The target was a GNAT family N-acetyltransferase from Burkholderiales, or possibly one domain of it: MMNNLKFVNAHSPEWSEIAMSMTRDYFHWMNGEIEKTCSFSISDVVGMPLDQYITTAANEICPKDPSAAKYYLLVDDGTAVAMGGWRTLPSGDAEVVRIYTKPEYRGRGMGSMTMQRLIEDVRQAGFKKLKLDTGIFMKDAQAMYASHGFSACSAYEGAEPPAALLPYWLFMELDLS

The starting design was a 70-residue minibinder: SEAARRARIRRLRREIRRVEEAIRVFERIIAKNKDSTDPKDRKKYRRAKKLLAEQKAVRRDLRRQLREAE

Predicted starting complex, target first:
């Protein structure tokens, strides 16, 4: 049966609480992976409770200027199944943020659909490069990024991962020209 | 060129700031966990000590590169 997939504004009144819930799931999942990989929790690294950090991090991607950032949920018949967004970096390049697919929907191309939407947005907006960060433990995501033409790059100004996690992080970029 | 030199200096200063931030985090983790007997805390302590030493070495090399570029 064909699903009815659509992208919606994650910051809209209808979707904002669902987006926050998925953001919490994303960070709790990531915290588990970080603990397995490097023994630290996110809380150890940032020096505050995880739920407080999640609230701060979610607010940092709330766009003040819709031309400078966007944040989506991918919705299947009223159920949010994935999320992802982009923002403008200090360099003027775009950055992918909060790309995540719910576990029960992985392996179905939802992450690739989300990435394709973000690439379309930033290309239409005239950005020259699209950047992202990814943990070394995120192997499936890295393969998906490479399939969209991303390649390794140096850490960039405005990158979100705390400096203490950088030994376990990779950065990638896509040339949009 | 001068533009390339200025860009390298800016990059090096940014990297040094990141390394100094990481050093502060590892020092905090070491201090918080140094007297704990919890096996998970001992593991955090050991990992942070190793990473601290590595980051100090990185900082020394970055500081050398910055002196050369300036």
């Amino acid at each position: 049966m064909m699903n009815n997939l659509k992208f919606v504004n994650a910051h809209s009144p209808e979707w904002s609480e669902i987006a926050m819930s998925m953001t919490r799931d994303y960070f709790h999942w990531m915290n588990g992976e970080i603990e397995k990989t490097c023994s630290f929790s996110i809380s150890d690294v940032v020096g505050m409770p995880l739920d407080q950090y999640i609230t701060t991090a979610a607010n940092e991607i709330c766009p003040k200027d819709p031309s400078a950032a966007k944040y989506y949920l991918l919705v299947d018949d009223g159920t949010a199944v994935a999320m992802g967004g982009w923002r403008t970096l200090p360099s003027g390049d775009a950055e992918v943020v909060r790309i995540y697919t719910k576990p029960e929907y992985r392996g179905r191309g939802m992450g690739s659909m989300t990435m394709q939407r973000l690439i379309e947005d930033v290309r239409q907006a005239g950005f020259k490069k699209l950047k992202l960060d990814t943990g070394i433990f995120m192997k499936d995501a890295q393969a998906m990024y490479a399939s969209h033409g991303f390649s390794a790059c140096s850490a960039y100004e405005g990158a979100e991962p705390p400096a203490a996690l950088l030994p376990y992080w990779l950065f990638m970029e896509l040339d949009l020209s | 060129s001068e533009a390339a030199r200025r860009a390298r200096i800016r990059r090096l200063r940014r990297e040094i700031r990141r390394v100094e931030e990481a050093i502060r985090v590892f020092e905090r983790i070491i201090a918080k966990n140094k007297d704990s007997t919890d096996p998970k805390d001992r593991k955090k302590y050991r990992r942070a000590k190793k990473l601290l030493a590595e980051q100090k070495a990185v900082r020394r090399d970055l500081r050398r590169q910055l002196r050369e570029a300036e």

Two binder helices met the target. The first lay against the target's A163, A164 and L166 and reached across to D44 and V45. The second covered C38, F40 and Y168, with the binder's K44 forming a salt bridge to the target's D44. The target's F40 sat between the helices, contacted by both.

Nothing was measured in a lab: every structure and outcome here was a computed prediction. Each round began from the baseline, the best design up to that point.

## Round 1: F26L, R28K and L51N

After F26L, R28K and L51N, the binder was predicted to bind far more loosely, so the starting design remained the baseline. Leucine at 26 kept the target's F40 but lost A164, as did the binder's A22. K28 dropped the arginine's hydrogen bonds to the backbone of D44 and V45. N51 hydrogen-bonded to Y168 but gave up the leucine's packing against that ring and F40. Thinner hydrophobic cover was a plausible cause, though no single replacement could be blamed.

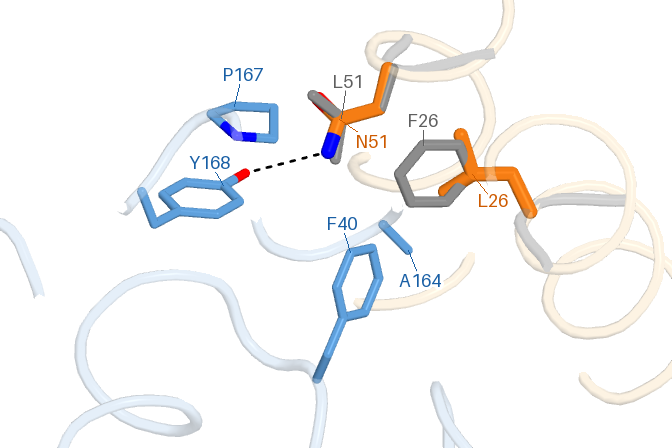
L51N and F26L beside the target's F40, A164, P167 and Y168, with old side chains gray, new ones orange and target residues blue. Here and below, any dashes link polar atoms that lie close in one sampled model; only those that persist from model to model count as bonds in the text.

## Round 2: V25I and E70Q

With V25I and E70Q, the modelled interaction was essentially undisturbed, and neither was kept. Isoleucine rested on the target's V45 and A164 just as valine had, although the binder's A22 lost touch with A164. Position 70, at the binder's tail, made no lasting contact either way.

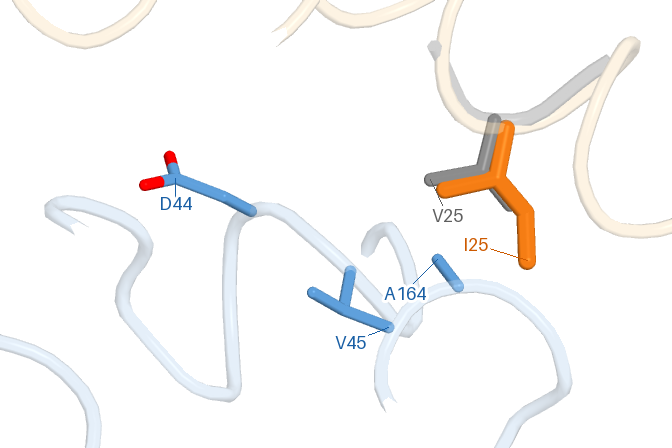
V25I with the target's D44, V45 and A164.

## Round 3: R14F and K43A

Predicted affinity improved with R14F and K43A, and the pair entered the baseline. R14, on the first helix, had held no steady contact, whereas phenylalanine lay against the target loop of A155, Y156 and E157. The binder's R18 also gained packing on A163 and a hydrogen bond to the P161 backbone. On the second helix, K43A removed only a glancing touch on S39. Burying a flat ring against the loop seemed the likelier source of the gain, but the two replacements were not separated.

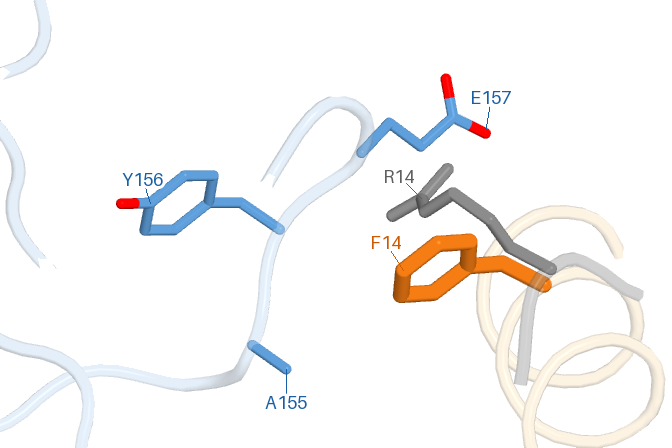
R14F with the target's A155, Y156 and E157.

## Round 4: R18K, F26I and R47F

After R18K, F26I and R47F, the binder was expected to bind much as before, and the baseline stood. K18 traded the target's P161 and A163 for L166. I26 lost F40 and only grazed A164. F47 packed against C38, S39, F40 and Y168, giving up the arginine's hydrogen bond to Y168. Elsewhere, the binder's K44 came off F40 and L51 off Y168. The new ring may have offset these losses.

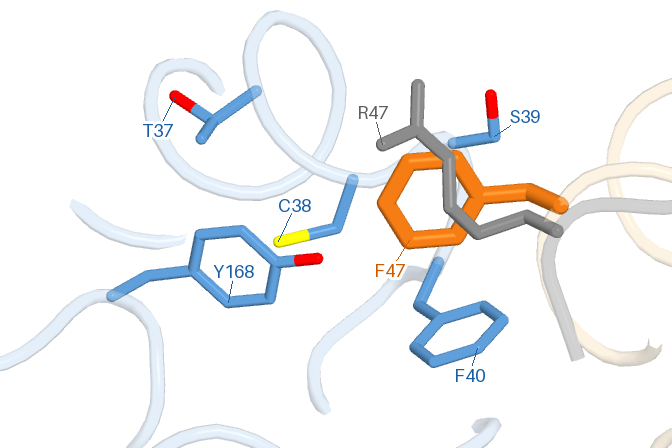
R47F with the target's T37, C38, S39, F40 and Y168.

## Round 5: A22I, F26Y and L51Q

Owing to A22I, F26Y and L51Q, the predicted interaction was severely undermined, and the set was dropped. The variant could not be placed reliably on the target, leaving no new contacts to read. In the baseline, A22 had sat against the target's A163, F26 against F40 and A164, and L51 against F40, P167 and Y168. All three replacements thus changed the bulk or polarity of packed positions, and any could have contributed.

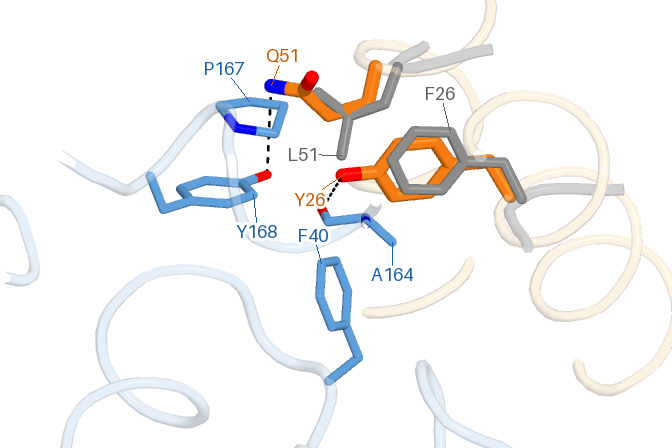
F26Y and L51Q with the target's F40, A164, P167 and Y168.

## Round 6: F26Y

For F26Y alone, computed affinity improved, and the tyrosine joined the baseline. Its ring preserved the packing on the target's F40 and A164, while its hydroxyl allowed a hydrogen bond to the A164 backbone. Adding a polar anchor without sacrificing hydrophobic contact probably explained the gain. It also pointed to A22I, L51Q or both as the trouble in round 5.

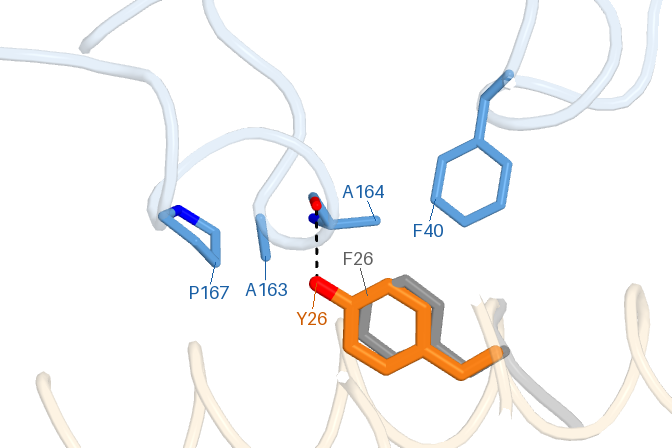
F26Y with the target's F40, A163, A164 and P167.

## Round 7: V25I

After V25I on its own, predicted binding stayed about the same, and valine was retained. Both side chains touched the target's V45 and A164. As in round 2, this small hydrophobic patch apparently had room for an extra carbon but offered nothing in return.

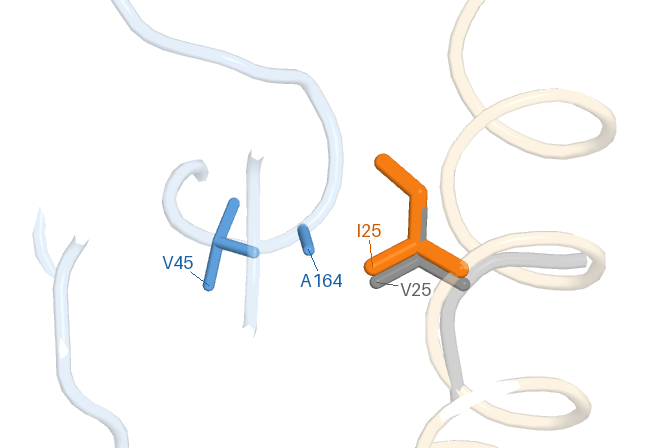
V25I with the target's V45 and A164.

## Round 8: R18W

R18W left the modelled interaction largely undisturbed and was not adopted. Tryptophan spread over the target's A155, A159, A163 and L166, but forfeited the arginine's hydrogen bond to the P161 backbone. The broader packing may simply have balanced the lost bond.

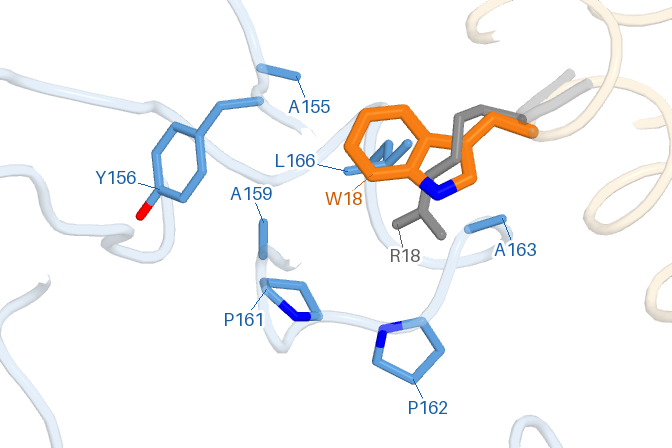
R18W with the target's A155, Y156, A159, P161, P162, A163 and L166.

## Round 9: R11K

Expected affinity was effectively unaltered by R11K, so the baseline kept its arginine. R11, early in the first helix, had hydrogen-bonded to the backbone of the target's A155, while lysine merely brushed S154. That bond at the rim was presumably worth little, as is common where water competes for the same groups.

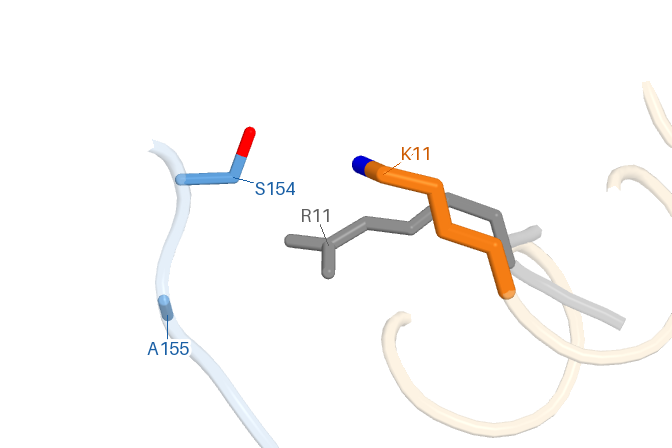
R11K with the target's S154 and A155.

## Round 10: A43Y

After A43Y, the binder was predicted to bind more loosely, and alanine stayed. Both residues only skimmed the target's S39, so the large ring found no new partner. The contacts did not explain the decline.

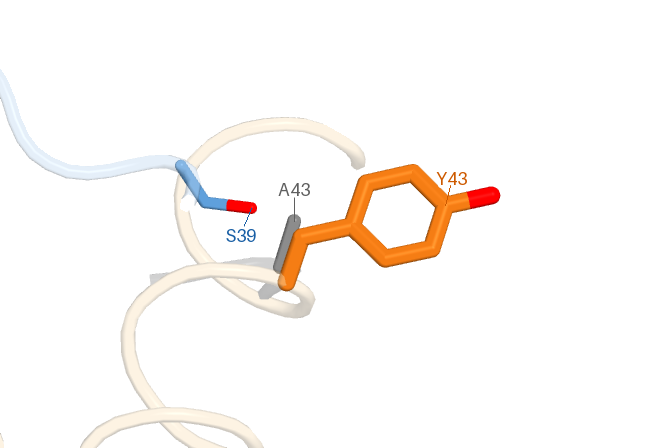
A43Y with the target's S39.

## Round 11: E21Y

With E21Y, the computed interaction was badly undermined, and the baseline was unchanged. Glutamate, midway along the first helix, had made only slight contact with the target's A163, and tyrosine packed against it more fully. That did not account for so large a loss. The ring's bulk or the missing negative charge might have mattered.

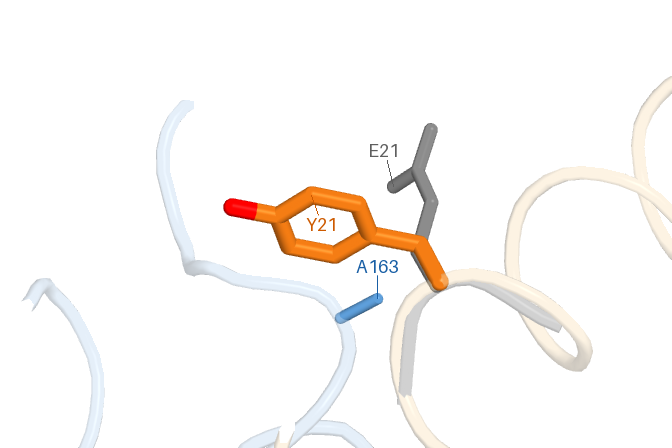
E21Y with the target's A163.

## Round 12: R28H

Predicted affinity for R28H was roughly unaltered, and it was not carried forward. The shorter histidine lost the hydrogen bonds to the backbone of the target's D44 and V45, and the binder's I29 slipped off D44. These contacts therefore looked dispensable, suggesting that round 1 had suffered more from F26L or L51N than from R28K.

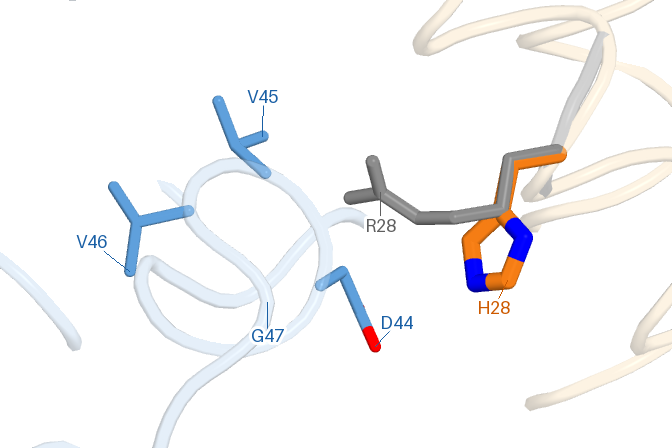
R28H with the target's D44, V45, V46 and G47.

## Round 13: R6Q, R18N and E54D

After R6Q, R18N and E54D, the binder was expected to bind more tightly, and all three entered the baseline. Positions 6 and 54 had no steady contact before or after. N18 gave up the target's P161 and A163 to rest on L166, and the neighbouring R17 formed a salt bridge with the target's E157. Removing an adjacent positive charge may have helped R17 settle there, but the credit could not be assigned to one replacement.

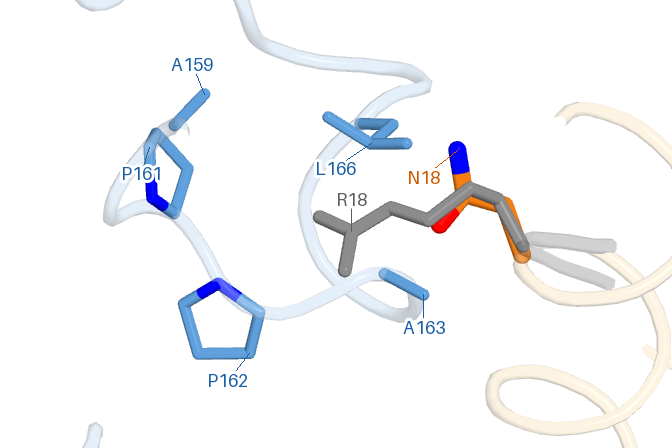
R18N with the target's A159, P161, P162, A163 and L166.

## Round 14: A22Y, I29M and K44I

A22Y, I29M and K44I together deeply undermined the predicted interaction and were discarded. No trustworthy bound arrangement emerged. Previously, A22 had faced the target's A163, I29 had packed on F40 and D44, and K44 had lain along S39 and F40 while pairing with D44. Isoleucine could not supply that salt bridge, and tyrosine may have crowded the space at 22. This echoed round 5, although position 22 was never changed alone.

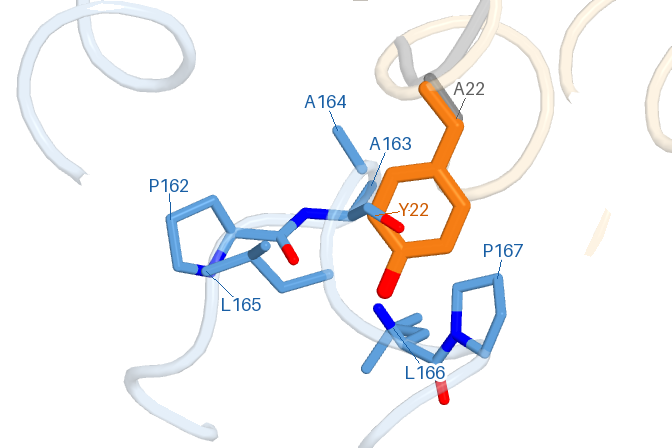
A22Y, with the variant laid onto the earlier design's pose, beside the target's P162, A163, A164, L165, L166 and P167.

## Round 15: F14R and I29V

Computed affinity was heavily compromised by F14R and I29V, so the baseline held. Arginine still lay on the target's Y156 and E157 and hydrogen-bonded to the A155 backbone, but the binder's R11 lost its own bond there and R17 lost its salt bridge to E157. The shorter V29 scarcely reached F40 and D44. The binder's K44 also left S39, while A22 regained A164. The result fitted a preference for a ring at 14, though weaker packing at 29 could have contributed too.

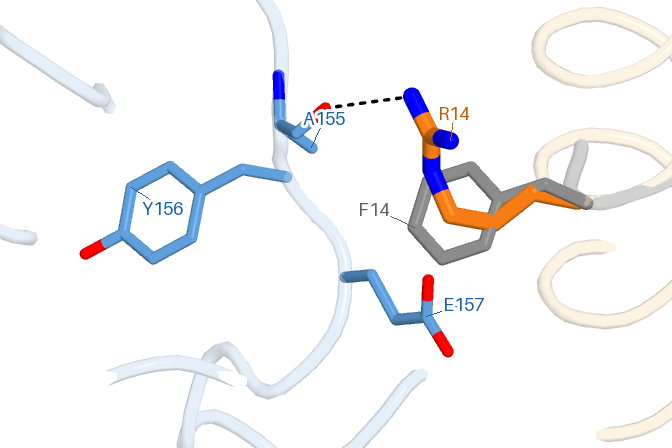
F14R with the target's A155, Y156 and E157.

## The final design and what the target favors

The best design came from round 13 and carried R6Q, R14F, R18N, F26Y, K43A and E54D. It had a confidently modelled interface and was predicted to bind far better than the start.

Final sequence: SEAARQARIRRLRFEIRNVEEAIRVYERIIAKNKDSTDPKDRAKYRRAKKLLADQKAVRRDLRRQLREAE

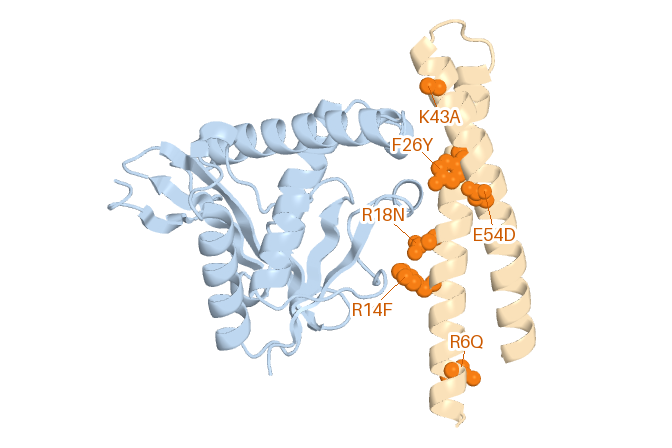
The final complex, with the target pale blue, the binder pale orange and side chains differing from the start as orange spheres.

The predictions favored a hydrophobic collar around the target's F40, built from the binder's Y26, I29, A48 and L51 and flanked by R47 and K44, the latter paired with the target's D44. Tyrosine at 26 had the clearest support, combining ring packing with a hydrogen bond to the A164 backbone. Valine or isoleucine served equally at 25. On the target's A155 to E157 loop, the favored arrangement was phenylalanine at 14 with R17 reaching E157, though both features arose from combined replacements.

Binder positions 11, 18 and 28 tolerated losing their backbone hydrogen bonds. The predictions argued against tyrosine at 21 or 43 and, less certainly because other replacements came along, against enlarging A22, making L51 polar, shortening I29 or removing the charge at K44.